Scientist: A leucine on one of the target's helices sits among several of the binder's hydrophobic side chains. The target is an HPr family phosphocarrier protein from Eubacteriales, and the design is a 94-residue minibinder.

Target: MIVKPITFPNHQPLNRTLAAQVVQTASRFDARVMIRRHQKVVNAKSMLGLLSLDADEQNEMFLVCDGADEEAASAAVLPFFEA

Starting binder: MSIIDELERYKRILENADPDDEEIAEDLFVDIFFLLRDNGGRFFRYLRPHFRRVIRAVNDDQADGGGLTAANTRRLFRFIRRIIDYLLRELRAA

Predicted complex (target, then binder):
């Protein structure tokens, strides 16, 4: 399991294009790709999951990849969220 | 294309959709969310808590890697219908 701290790019919520790119990229991997914020875990392979990621500046977020290809998944998805 | 034109297009898609089609339900929900966030002004501020509540309910289904349940797909369609009808009424009255 790989856990990396992440933030919204430019401290703004994901726009439609960026969210679609994250879903498409995460969906290429067998590993679970999730974003954890506070008490909730959301599926990064789902647009609905990503829509729950409002730009709440006070909540830390983490990229969580867990599976056989978790390192590749983390490496591919992490650049969308590095601030 | 105006917000009313987009909402009328979404309403047609909704009315012709299979009520168990989770992809259409998700697509419409996402489309309306971004339409309002980018263009909705006060309507987005008012409706944002309602969007958040529905997203939380359906994300619990997907947290274990599964798709949407039939019940949550229908919840999305009911929510989408209420939002479209509300917005069309408000925008046409303005």
């Amino acid at each position: 399991m790989i856990v990396k701290p992440i933030t919204f790019p430019n401290h703004q919520p994901l726009n439609r294009t960026l969210a679609a790119q994250v879903v498409q990229t995460a969906s290429r991997f067998d590993a679970r790709v999730m974003i954890r914020r506070h008490q909730k875990v959301v599926n990064a392979k789902s647009m609905l999951g990503l829509l729950s990621l409002d730009a709440d500046e006070q909540n830390e977020m983490f990229l969580v990849c867990d599976g056989a290809d978790e390192e590749a998944a983390s490496a591919a998805v992490l650049p969308f969220f590095e601030a | 294309m105006s917000i009313i034109d987009e909402l009328e297009r979404y309403k047609r898609i909704l009315e012709n959709a299979d009520p168990d089609d989770e992809e259409i339900a998700e697509d419409l929900f996402v489309d309306i969310f971004f339409l309002l966030r980018d263009n909705g002004g006060r309507f987005f501020r008012y409706l944002r808590p309602h969007f958040r509540r529905v997203i939380r309910a359906v994300n619990d289904d997907q947290a274990d890697g599964g798709g949407l349940t039939a019940a949550n797909t229908r919840r999305l369609f009911r929510f989408i219908r209420r939002i479209i009808d509300y917005l069309l009424r408000e925008l046409r009255a303005a």

What surrounds that leucine?

Colleague: It is the target's L51, in a nonpolar patch with M47 and L48, flanked by R16 and D54. The binder's second and third helices cover it. All structures and binding effects here are computed, not measured.

Scientist: What does the binder mutation I55→L do?

Colleague: It is predicted to be helpful and becomes the baseline. On the third helix, isoleucine touches the target's L51 and S52. Leucine, branching farther from the backbone, also reaches L48, probably covering the patch better.

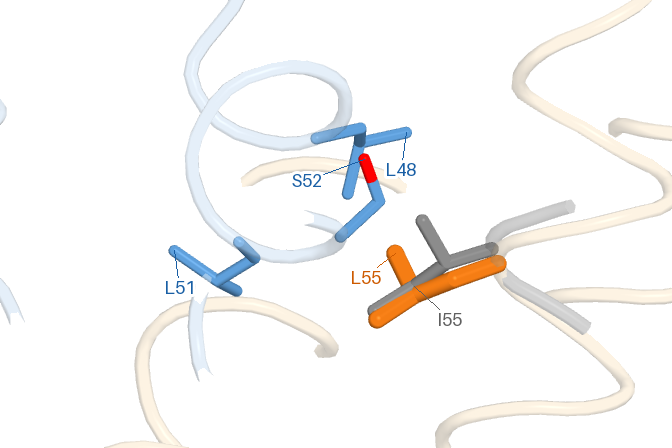
I55→L beside target L48, L51 and S52, with the old side chain gray, the new orange and target residues blue. Here and below, any dashes link polar atoms that lie close in one sampled model; the text counts only contacts that most of the models share.

Scientist: And V30→T, on the second helix?

Colleague: It ranks about the same, so valine stays. Threonine has a similar shape and meets the same target residues, M47 and L51.

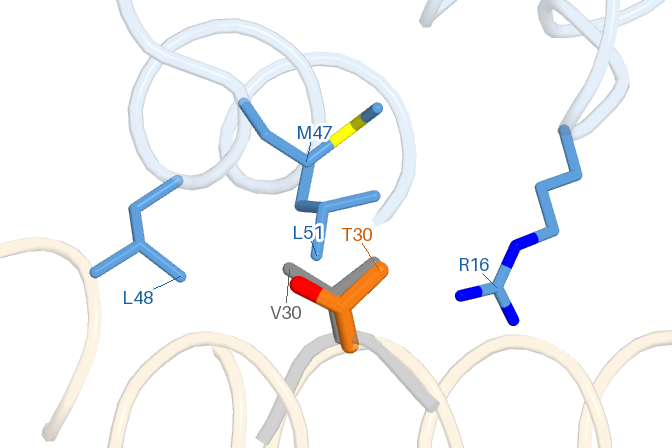
V30→T with target R16, M47, L48 and L51.

Scientist: How about A63→L, on the third helix?

Colleague: That ranks higher and joins the baseline. Alanine makes a backbone hydrogen bond to the target's R32, whereas leucine lies against V41 and V42 on a target strand, apparently extending the hydrophobic interface. Binder Q62 also gains contact with target L48.

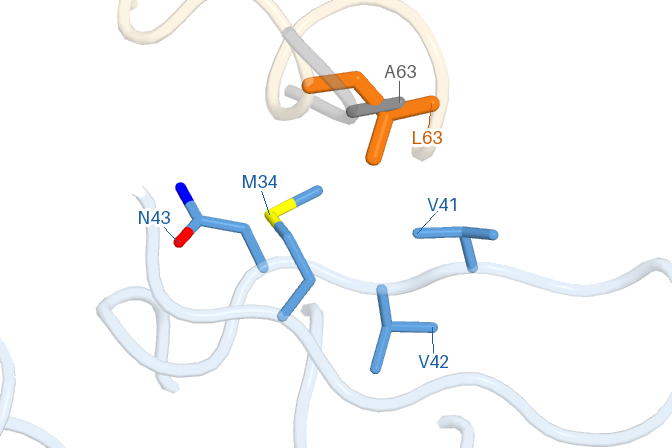
A63→L with target M34, V41, V42 and N43.

Scientist: What happens with F34→D?

Colleague: It is predicted to be very harmful and is dropped. This second-helix ring spans the target's N15, R16, M47 and L51, while aspartate only grazes R16. Binder F29 and L55 lose L51 too, suggesting the ring supports a whole cluster.

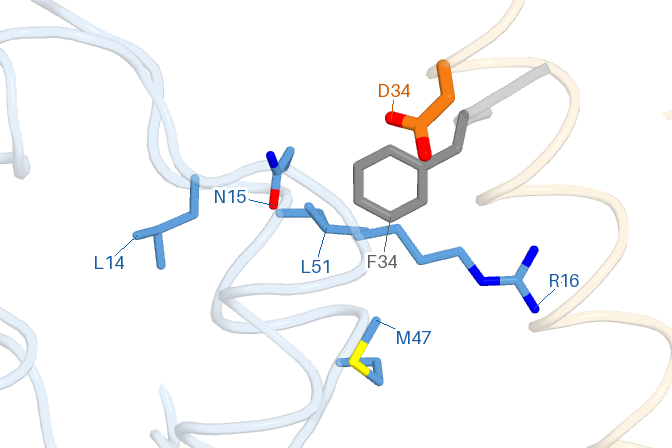
F34→D with target N15, R16, M47 and L51.

Scientist: Take R48→E + Q62→E, both on the third helix.

Colleague: The pair ranks worse and is set aside. Binder R48 and R52 both lose their salt bridges to target D54, while E62 keeps glutamine's contacts. Charge repulsion near D54 is plausible, but either mutation could be responsible.

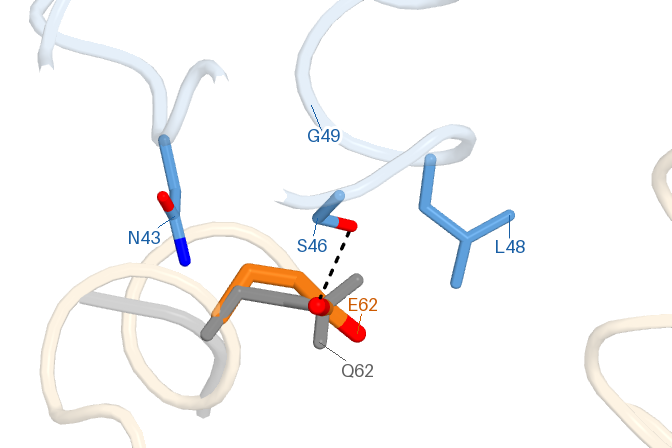
Q62→E with target N43, S46 and L48.

Scientist: And R48→Y alone?

Colleague: It is predicted to be harmless, without gain, so arginine remains. Tyrosine gives up the salt bridge and hardly reaches target D54, so that bridge seems dispensable.

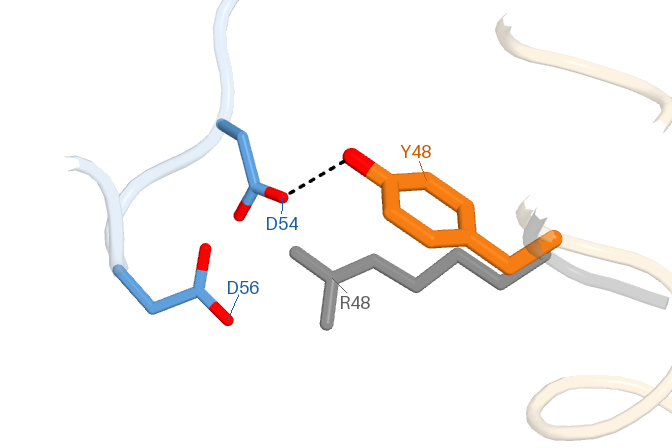
R48→Y with target D54 and D56.

Scientist: What about D31→I + Q62→R?

Colleague: Together they are expected to hurt, and neither is kept. On the second helix, isoleucine cannot replace aspartate's salt bridge to target R16. Arginine at 62 loses the hydrogen bond to target S46 and the contact with L48. This round cannot separate those losses.

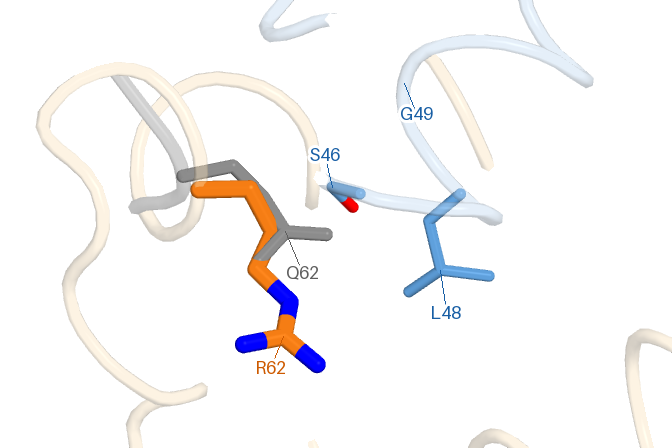
Q62→R with target S46, L48 and G49.

Scientist: Where does V30→F land?

Colleague: It ranks far lower and is discarded. The ring adds target R16 and A19 to valine's contacts, but binder F34 loses target M47, and binder Q62 loses L48. It probably crowds a space suited to a small side chain.

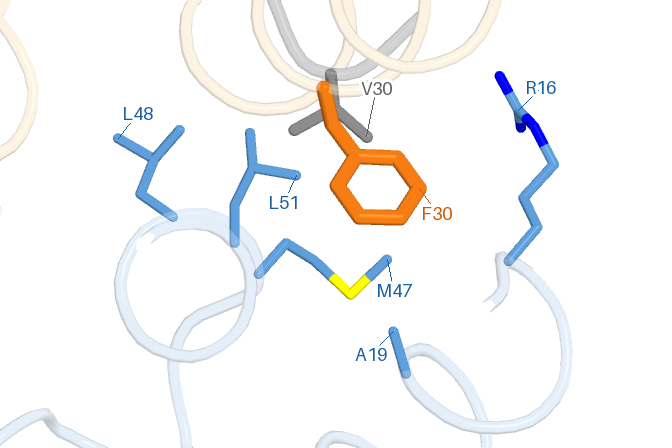
V30→F with target R16, A19, M47 and L51.

Scientist: And F33→L + L63→F?

Colleague: They rank far worse, leaving the baseline unchanged. Leucine at 33, on the second helix, still touches target L51, but phenylalanine at 63 holds only V41, losing V42. Binder F29 slips off L51, and binder N59 loses its hydrogen bond to V41's backbone. Shape seems to matter, though neither mutation can be singled out.

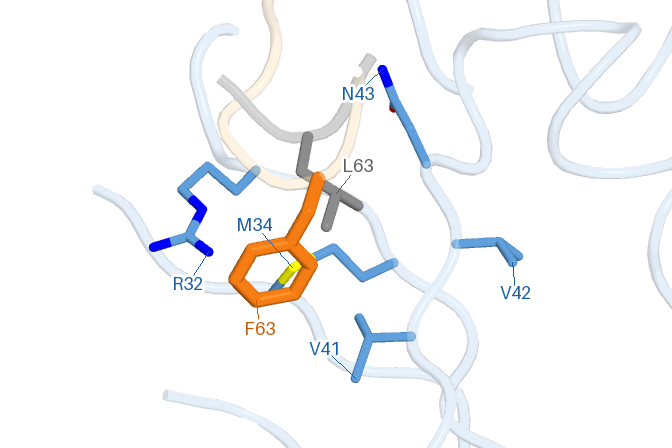
L63→F with target M34, V41 and V42.

Scientist: What comes of R52→Q + Q62→L?

Colleague: This third-helix pair is expected to help, and both enter the baseline. Binder Q52 trades the D54 salt bridge for a hydrogen bond to the backbone of target L51 and contact with S52. Binder L62 gives up the S46 hydrogen bond but keeps its backbone bond to target N43 and sets a nonpolar side chain against L48. Either change could supply the gain.

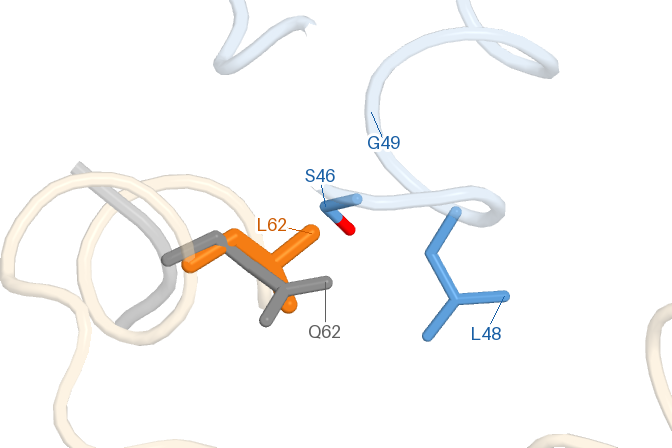
Q62→L with target S46, L48 and G49.

Scientist: Does R53→A matter?

Colleague: It ranks about level and is not adopted. Neither side chain at this third-helix position makes lasting contact with the target.

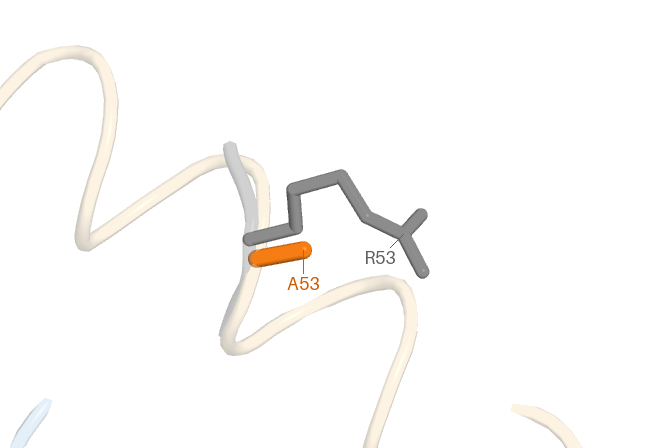
R53→A, with no target residue close enough to draw.

Scientist: And L55→F?

Colleague: It ranks lower, so leucine stays. The ring touches the same target L48, L51 and S52, but elsewhere binder F29 loses L51, R37 loses P13, and R48 loses its bridge to D54. The extra bulk may push the surfaces out of fit.

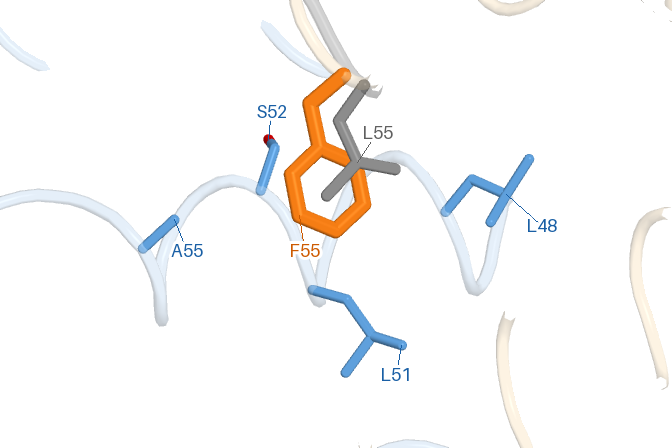
L55→F with target L48, L51, S52 and A55.

Scientist: How does D31→S fare?

Colleague: It is predicted to be harmless, though no better, and aspartate stays. Serine replaces the salt bridge to target R16 with a hydrogen bond, so a neutral polar partner appears sufficient.

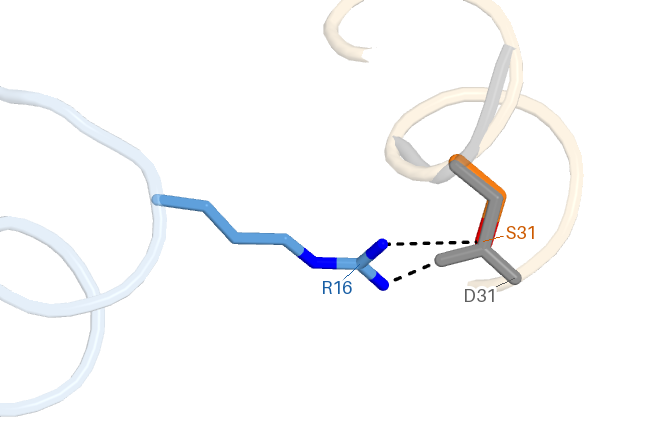
D31→S with target R16.

Scientist: What about G66→N?

Colleague: The ranking barely moves, and glycine remains. This binder loop position has no stable target contact with either residue.

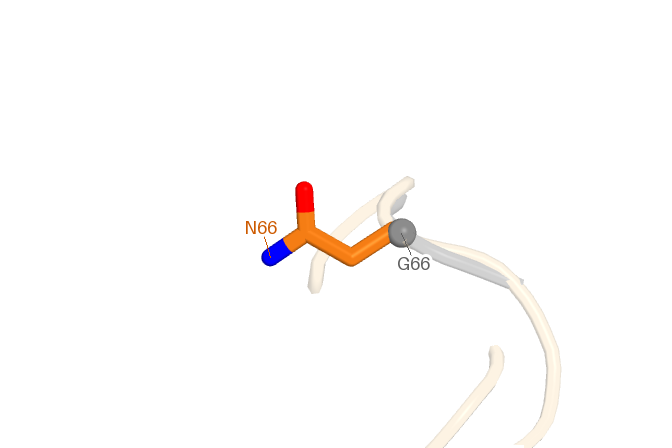
G66→N, with no target residue close enough to draw.

Scientist: And F33→T + F34→Q?

Colleague: That is expected to hurt badly and is rejected. Both rings touch target L51, and neither replacement does. Binder Q34 hydrogen-bonds to the backbone of target R16, but binder F29 and Q52 lose their hold on L51. Polar groups seem a poor substitute for this aromatic cover, as with aspartate at 34.

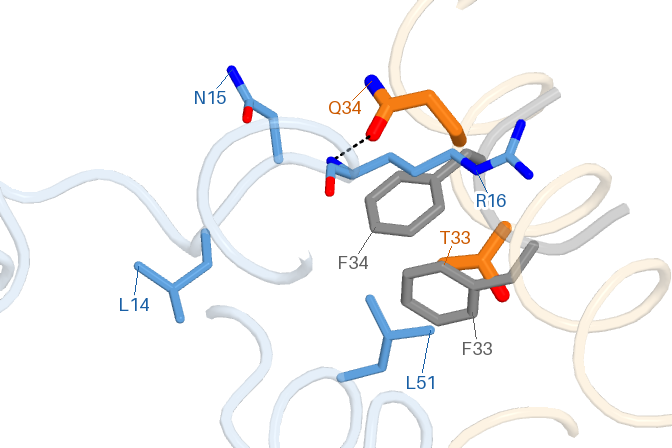
F33→T + F34→Q with target N15, R16 and L51.

Scientist: What if V30→T + G66→N come together?

Colleague: They rank about the same as the baseline, which stands. As when each is made alone, threonine keeps target M47 and L51, and asparagine finds no steady partner.

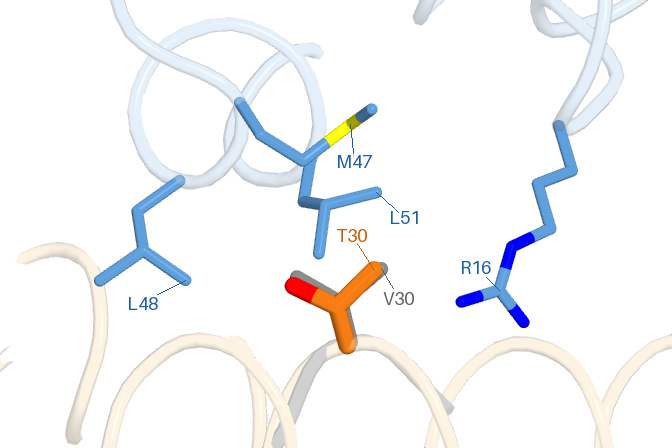
V30→T with target R16, M47, L48 and L51.

Scientist: And L62→E?

Colleague: It is predicted to be harmful, so leucine is retained. Glutamate keeps target N43 and L48 and adds a hydrogen bond to S46, and other binder residues gain contacts, so contacts alone do not explain it. Placing a charge against nonpolar L48 may be costly, which also fits the earlier pairs containing E62 or R62.

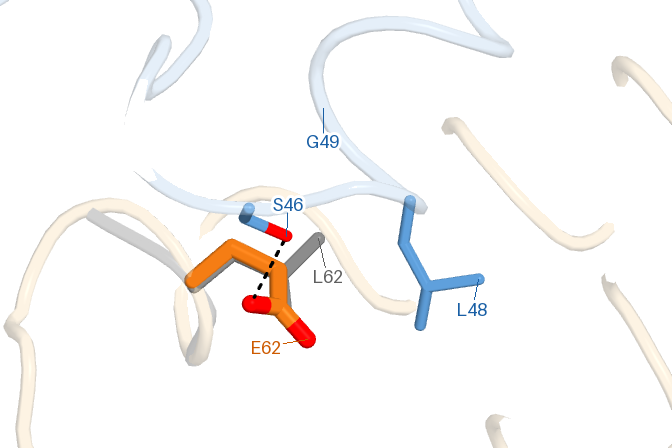
L62→E with target S46, L48 and G49.

Scientist: How about L63→I?

Colleague: It ranks about equal and is not carried forward. In this baseline, leucine touches target M34, V41 and V42. Isoleucine keeps the first two and makes a backbone hydrogen bond to target R32, so either aliphatic shape seems to fit.

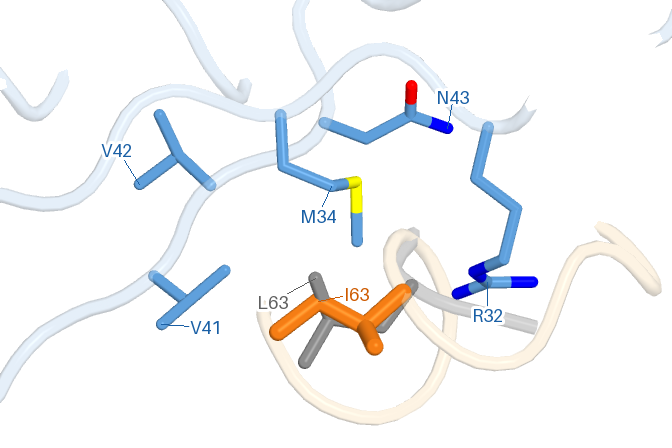
L63→I with target R32, M34, V41 and V42.

Scientist: Which design comes out best overall?

Colleague: The one carrying R52→Q + I55→L + Q62→L + A63→L. It ranks far better than the start, with a confidently predicted interface.

Its sequence: MSIIDELERYKRILENADPDDEEIAEDLFVDIFFLLRDNGGRFFRYLRPHFQRVLRAVNDDLLDGGGLTAANTRRLFRFIRRIIDYLLRELRAA

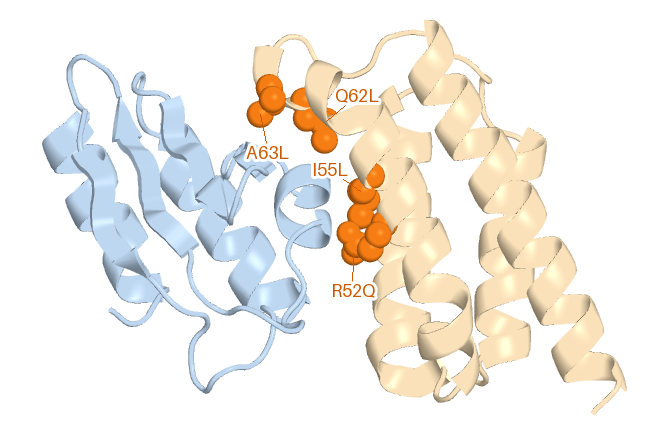
The final complex, target pale blue and binder pale orange, with side chains that differ from the start as orange spheres.

Scientist: So what does this target want from a binder?

Colleague: The predictions favor a closely fitted hydrophobic cover over the target's M47, L48 and L51. On the binder, that means keeping the rings at 29, 33 and 34, with the clearest evidence for F34, plus a small valine or threonine at 30 and leucine at 55. They also favor leucine or isoleucine at 63 against the target's strands, and Q52 together with L62.

The edges look more forgiving: binder 31 accepts aspartate or serine beside target R16, and binder 48 can give up its salt bridge. The predictions argue against phenylalanine at 30 or 55, polar replacements for F34, and charge at 62, even where these add contacts.